Side-chain replacements in a minibinder against an archaeal protein

The target is the nascent polypeptide-associated complex protein from a Thermoplasmata archaeon.

Target sequence: MYPGGRGMNPKQMKAMMRKQGIDMDTIEGVEEVIVRTRDREIVFRRPEVTTISAQGTVTYQIVGRPEERARTAEGAAANMDDGEGAVPAPAALYSEDDVGLVMAQTGVPDEQARAALDACNGEVAEAIMKLIS

Starting minibinder: SEEEELEEEIREIKRIMRKLLRQRIFLTRIVRRRGGGTGELRREIAILQRFFNMFLRELREVQRRL

A model of the two together, with the target as the first chain:
Amino acid sequence: MYPGGRGMNPKQMKAMMRKQGIDMDTIEGVEEVIVRTRDREIVFRRPEVTTISAQGTVTYQIVGRPEERARTAEGAAANMDDGEGAVPAPAALYSEDDVGLVMAQTGVPDEQARAALDACNGEVAEAIMKLIS
Amino acid sequence: SEEEELEEEIREIKRIMRKLLRQRIFLTRIVRRRGGGTGELRREIAILQRFFNMFLRELREVQRRL
């Protein structure tokens, strides 16, 4: 509960966002989200799901612990044959564009941006939050 | 207690900031892949940045009180 006279609370700020055409809502009561591909399923149990709507585009942000399982083809892990080491190719966790985004948002030098991205497994939003929090 | 309420508010503000930031990054990637994007996409990116900055200001104010 905010005392009167403080700055704008998060609910009020979300209302302002809605007036500007950005609607952010949480989907309550989600029991699971399944991302089903040709060869596997990624399952989130009881995730937090947020929708962000703007200009006719809806984005679903899913936060939770994913579990992978074979799709109907049983033994699909073997059929995927990516083998176990198929984190496909030892690709960088992030791109040079990602480094640029972190630097632009935070003002930190290249080395610090890369360190934050490394610490956050390449997720740009988390790297930025780490640097500014 | 007041400290617990402020800490909870900080967590909520950060959660919202992450959501705004993820959306802006997503749209920025679309614009870069298209070589410029539409005016509407660029406007949306700017609005998301403005709200991110407003939440950042509030975050720092709440942290100062803690």

Every structure and binding outcome here is computed rather than measured.

1. Are E9A, K14R, Q23R and L56F predicted to help or harm binding? Neither, really, so the starting design remains the current lead. The binder's Arg23 still lies against target Ile52 and Thr59 but lacks glutamine's hydrogen bond to Thr59. Gains may offset this: its Arg14 hydrogen-bonds to target Ser133, and its Phe56 meets target Ile132.

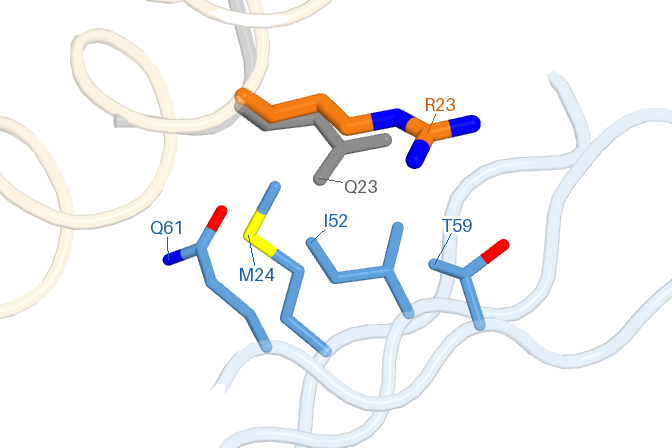
Q23R near target Ile52 and Thr59, with the old side chain gray, the new one orange and target residues blue. These views use one predicted model apiece and draw its polar contacts as dashes; the text counts only contacts that most of the models share.

2. What is the predicted binding outcome of T28V, E44L and I47L? An improvement, and this becomes the current lead. On binder helix 2, Glu44 touched only target Ala54, whereas leucine also reaches Ile22 and Gln55. The other two replacements keep their contacts. A nonpolar side chain plausibly suits this patch better, though the step does not isolate it.

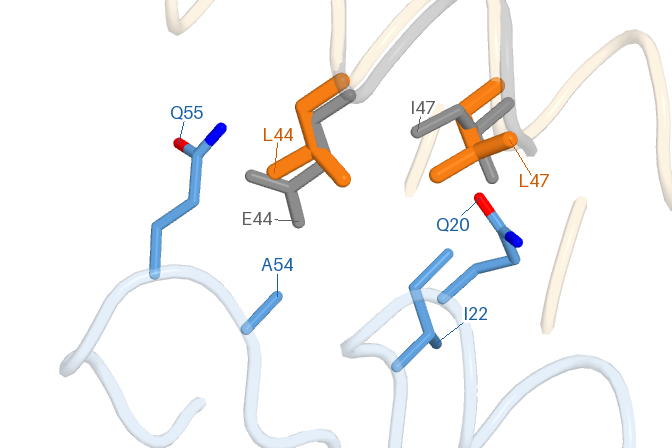
E44L and I47L near target Ile22, Ala54 and Gln55.

3. With I16W, R18Y, Q49L and M54I, would the binder be expected to hold on more firmly? No, less firmly, and they are dropped. The binder's Trp16 adds contact with target Met17 and Met24, but its Tyr18 cannot keep arginine's salt bridge to target Glu126. Binder Arg22 also loses its bridge to target Glu123, so lost charge pairing may outweigh the added packing.

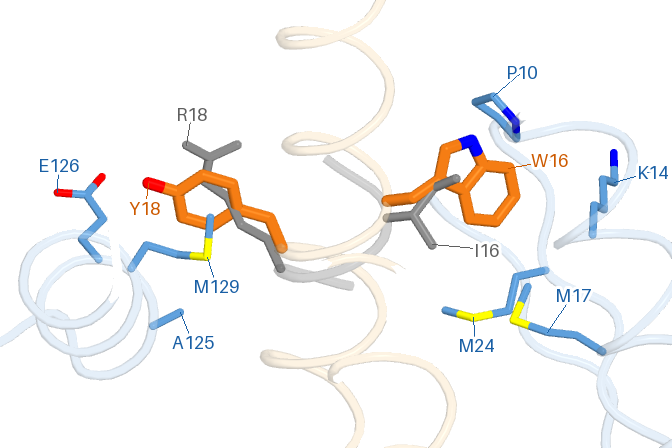
I16W and R18Y near target Met17, Met24 and Glu126.

4. Do Q23S, F52V and F55Q help or harm predicted binding? They harm it, and the current lead stands. Shrinking binder Phe52 to valine removes its contacts with target Gln105 and Ile132, while binder Gln55 no longer reaches target Met17. Binder Ser23 trades target Ile52 and Thr59 for a hydrogen bond to Gln61. The new polar contacts seem a poor substitute for packing.

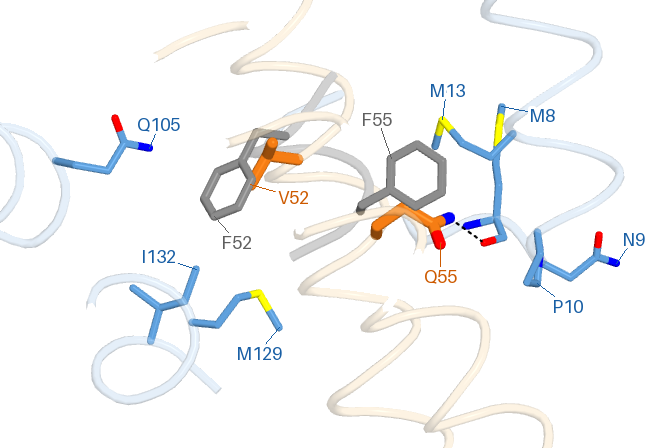
F55Q and F52V near target Met13, Gln105 and Ile132.

5. What happens to modelled binding with I13L, R18F, L47V and F51R? A large reduction, so none is kept. The binder's Phe51 nestled among target Met16, Met17, Gln20 and Ile22. Arginine there touches only Met13, and the binder shifts position. A charge probably suits this greasy patch badly, although the salt bridge from binder Arg18 disappears too.

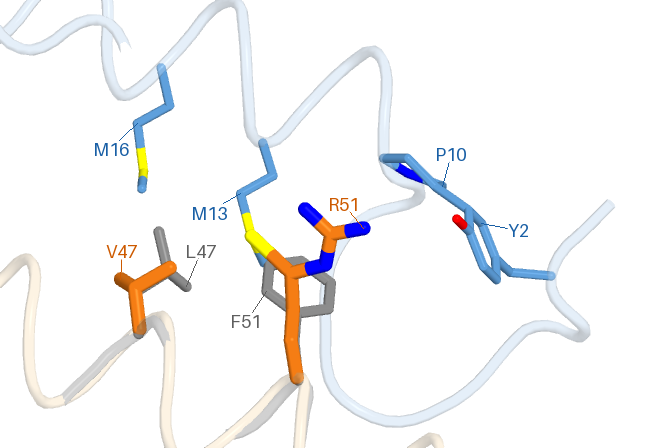
F51R and L47V near target Met13 and Met16, with the old binder overlaid on the new pose.

6. Had the binder carried F26R, I45V, N53D and R57A, would its predicted hold be firmer? No, weaker, and the current lead stays. Binder Arg26 rests on target Thr59 as phenylalanine did, but binder Gln23 stops packing there. The other three positions had little or no target contact, so the contacts leave this loss largely unexplained.

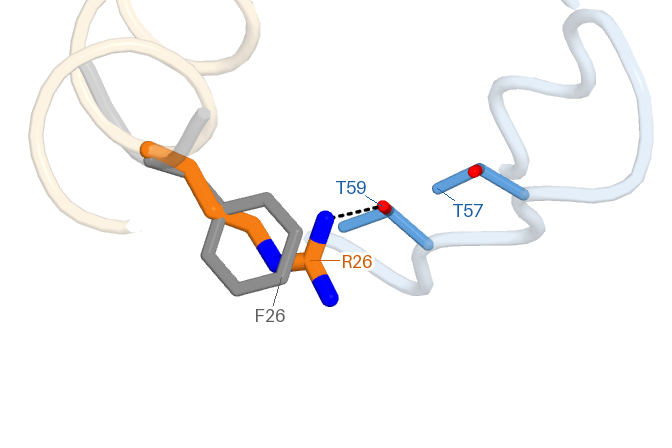
F26R beside target Thr57 and Thr59.

7. Are K19V, R24H, F55W and E58R expected to help or harm binding? They help, and all four join the current lead. Binder Trp55 keeps phenylalanine's contacts with target Met13 and Met17 and adds Pro10 and Lys14. On helix 1, binder Val19 gives up lysine's side-chain hydrogen bonds and salt bridge to target Glu48 but gains Ile52. Broader nonpolar contact may explain the gain, though no single replacement can be credited.

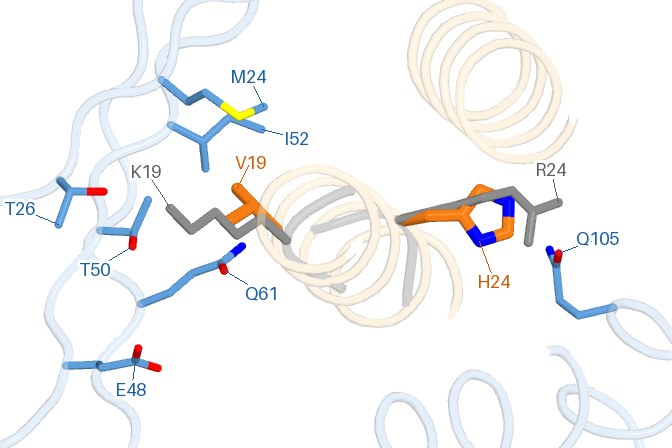
K19V and R24H near target Glu48, Ile52 and Gln105.

8. What is the computed effect of K14Q, L21R and F51Y on binding? A large reduction, and they are discarded. Binder Leu21 sat against target Gln105, Ala125, Ile128 and Met129. Arginine hydrogen-bonds to Gln105 but loses Met129, and its charge is probably costly in such nonpolar surroundings. Binder Tyr51 also loses target Met16.

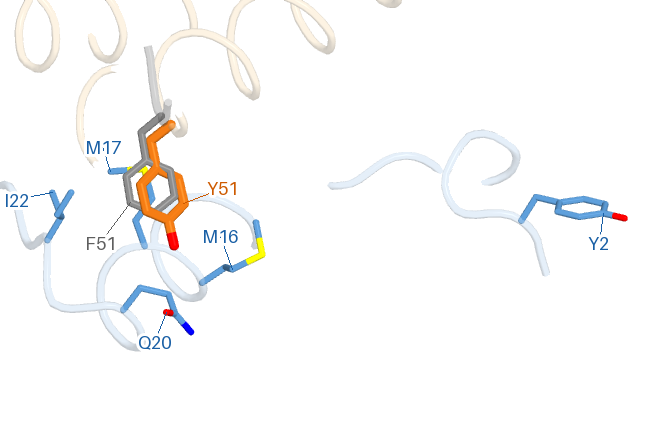
F51Y near target Met16, Met17, Gln20 and Ile22.

9. Would I25L, V28W, R32H and L47H tighten the modelled grip? No, they loosen it greatly and are left behind. Binder Trp28 gains contacts around target Asp97, but binder Leu25 loses target Ala125, and binder His47 sets a polar ring against target Ile22. The binder's Leu20 and Phe51 each lose a target methionine, suggesting disturbed central packing.

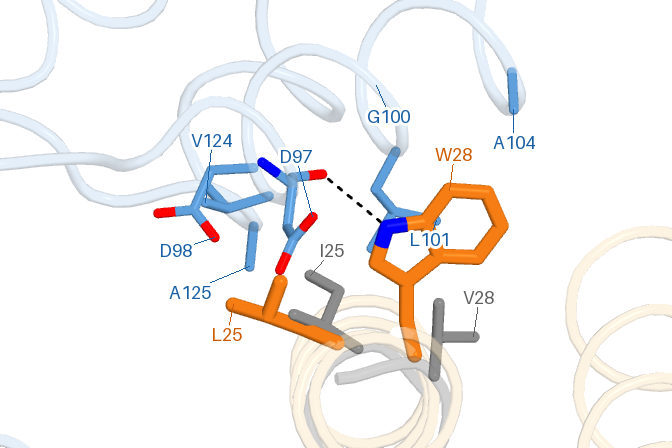
I25L and V28W near target Asp97, Leu101 and Val124.

10. Do E5A, G39P and R65M help or harm computed binding? Neither, so the current lead is unchanged. None of these binder positions touches the target consistently, before or after, which fits the outcome. Binder Phe51 loses target Met16 at no evident cost.

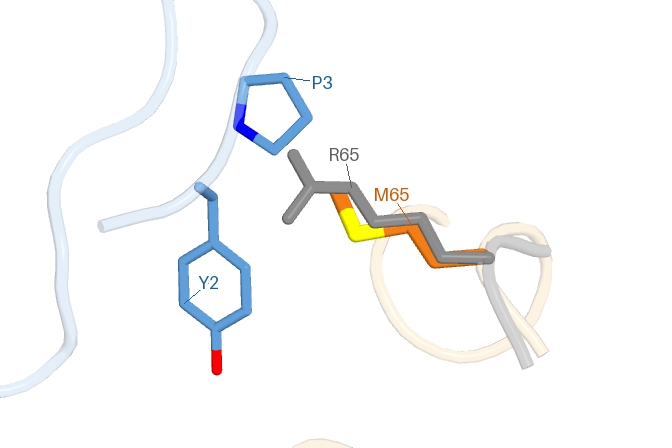
R65M with target Tyr2 and Pro3.

11. What binding outcome is predicted for R22V, Q23I, R58Y and R60H? A steep drop, and none carries forward. Binder Val22 cannot form arginine's salt bridge to target Glu126, binder Ile23 loses the hydrogen bond to target Thr59, and binder His60 loses one to the backbone of target Ile132. Removing three polar links together is a likely cause.

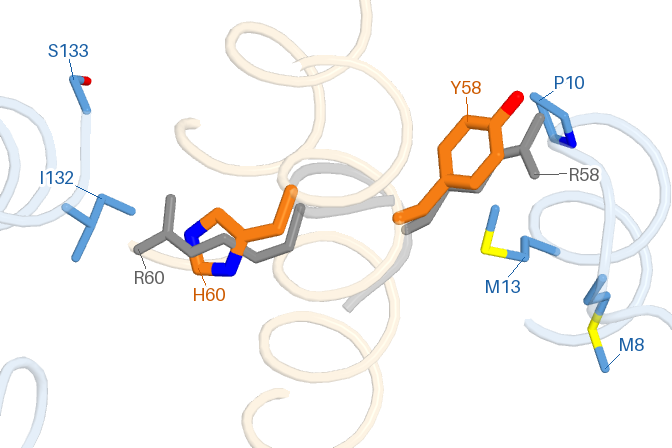
R58Y and R60H near target Pro10, Met13 and Ile132.

12. With V19N, R22W, V28M and R58K, would the binder be predicted to hold more firmly? No, far less firmly, and the current lead stands. Binder Trp22 reaches target Ala125 but forfeits the salt bridge to Glu126. Binder Asn19 hydrogen-bonds to target Thr50 but loses Ile52, and binder Met28 leaves target Leu101. The new contacts apparently cannot repay these losses.

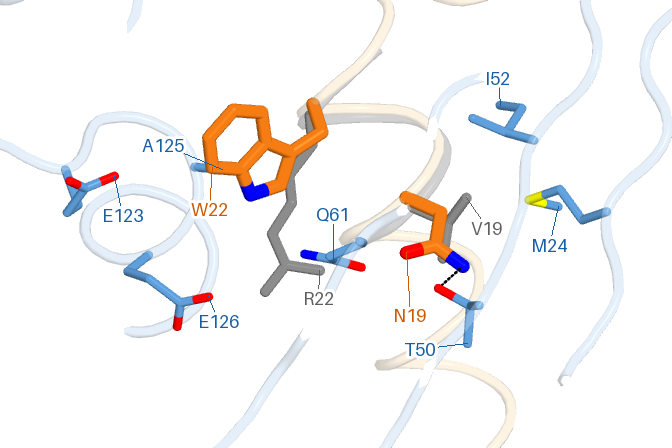
V19N and R22W near target Thr50, Ile52 and Glu126.

13. Are E9D, K14F, L48K and L56K predicted to help or harm binding? They harm it greatly and are dropped. Binder Leu48 leaned on target Ile22, which lysine only grazes, and the binder's Val19 and Gln23 lose hydrogen bonds to target Gln61 and Thr59. The other three replacements add contacts, so a charge beside the target's strands is a plausible, unproven cause.

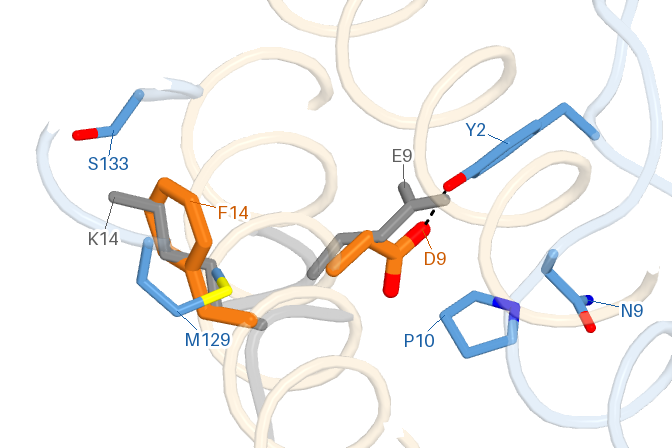
E9D and K14F near target Tyr2, Pro10, Met129 and Ser133.

14. What do L20E, L48F, L56N and R58Y do to modelled binding? They reduce it sharply, so none is kept. Binder Glu20 loses leucine's contacts with target Met17 and Met24, binder Phe48 loses target Ile22, and the binder settles differently. A carboxylate probably fits poorly between methionines, and the ring at 48 may be too bulky.

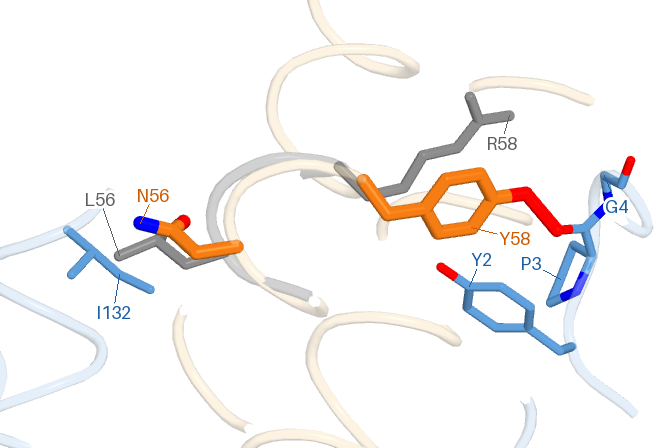
R58Y and L56N near target Tyr2, Pro3 and Ile132, with the old binder overlaid on the new pose.

15. Had it carried R32K, E40D, L47A and F51R, would the binder be expected to grip harder? No, much more weakly, and the current lead stays. Binder positions 47 and 51 both let go of target Gln20 and Ile22. As in step 5, which also paired Arg51 with a smaller residue at 47, the binder moves, suggesting that these two side chains anchor it.

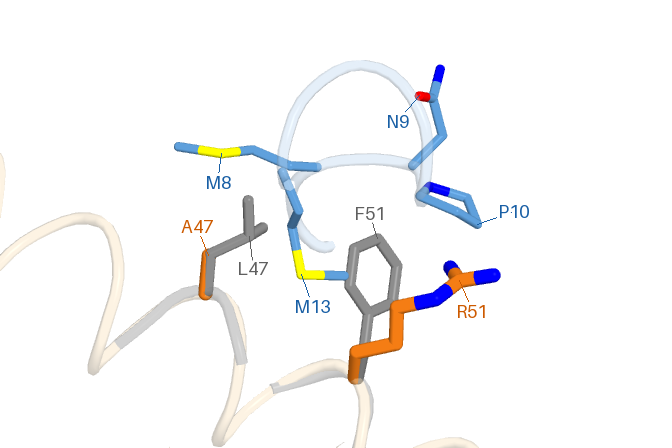
F51R and L47A near target Met8, Pro10 and Met13, with the old binder overlaid on the new pose.

16. Do L20N, R32L and L47H help or harm predicted binding? They harm it severely and are set aside. Binder Asn20 keeps target Met24 but loses Met17, while binder His47 keeps target Ile22 but loses Gln20. Together with step 14, this hints that binder position 20 suits polar side chains poorly, charged or not.

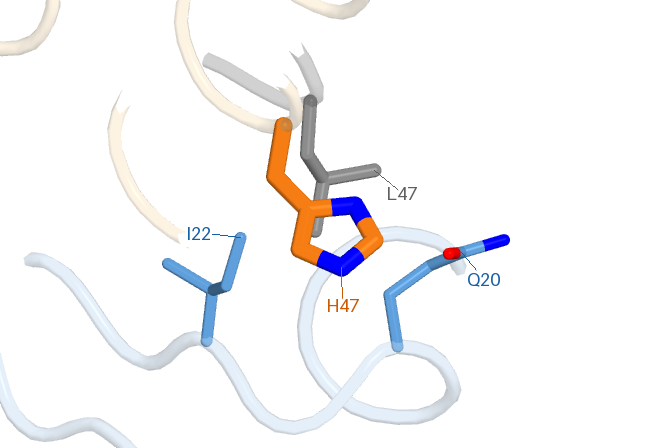
L47H beside target Gln20 and Ile22.

17. What is the expected binding outcome of L21A, R32D and E40G? A reduction, leaving the current lead in place. Binder Ala21 retains only target Ala125 of leucine's four partners, probably because a methyl group is too short. The binder's Asp32 and Gly40 also lose hold of target Leu101 and Gln55, respectively.

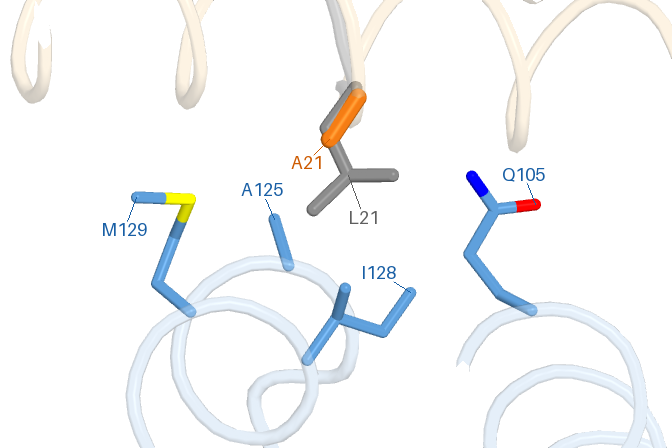
L21A near target Gln105, Ala125, Ile128 and Met129.

18. Would I16T, V19I and R32I make the predicted hold firmer? No, about as firm as before, and they are not adopted. The binder's Thr16 and Ile19 keep the same target partners, and its Ile32 swaps target Leu101 for Asp97. These positions appear to allow some latitude.

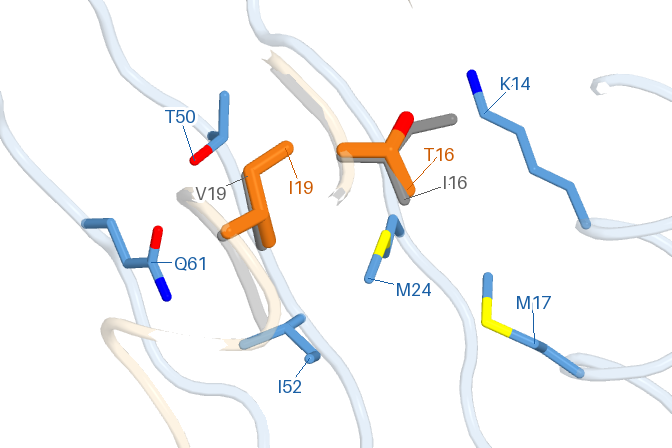
V19I and I16T near target Lys14, Met24, Thr50 and Ile52.

The best design overall combines T28V, E44L and I47L from step 2 with K19V, R24H, F55W and E58R from step 7. It is predicted to bind far better than the start, with a confidently modelled interface.

Final sequence: SEEEELEEEIREIKRIMRVLLRQHIFLVRIVRRRGGGTGELRRLIALLQRFFNMWLRRLREVQRRL

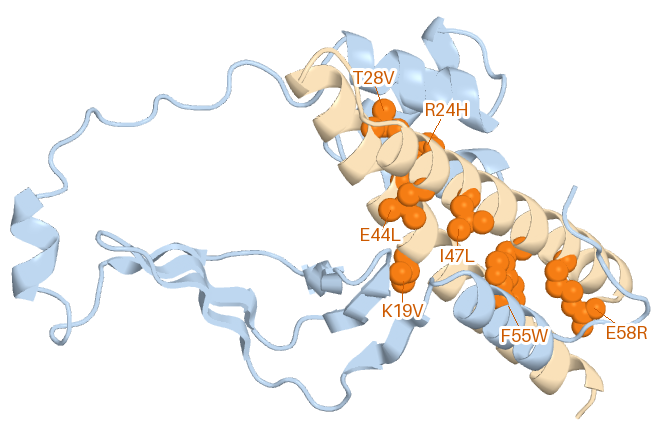
The whole final complex, with the target pale blue, the binder pale orange and side chains that differ from the start as orange spheres.

Since replacements always come in groups, preferences at single positions are inferences. On binder helix 1, the predictions favor valine or isoleucine at 19 against the target's strands, Leu20 against target Met17 and Met24, and Leu21 against target Ala125, Ile128 and Met129. On binder helix 2, they favor leucines at 44, 47 and 48 around target Ile22 and Ala54, aromatic Phe51 and Trp55 along the target's methionine-rich helix, and Phe52 by target Ile132.

Around this nonpolar core, they favor binder Arg18 and Arg22 pairing with target Glu126, and a long polar side chain at binder position 23 reaching target Thr59. They disfavor charged or polar residues at binder positions 20, 21, 47, 48 and 51, smaller side chains at 21, 47 and 52, and extra contacts at the rim that come at the core's expense.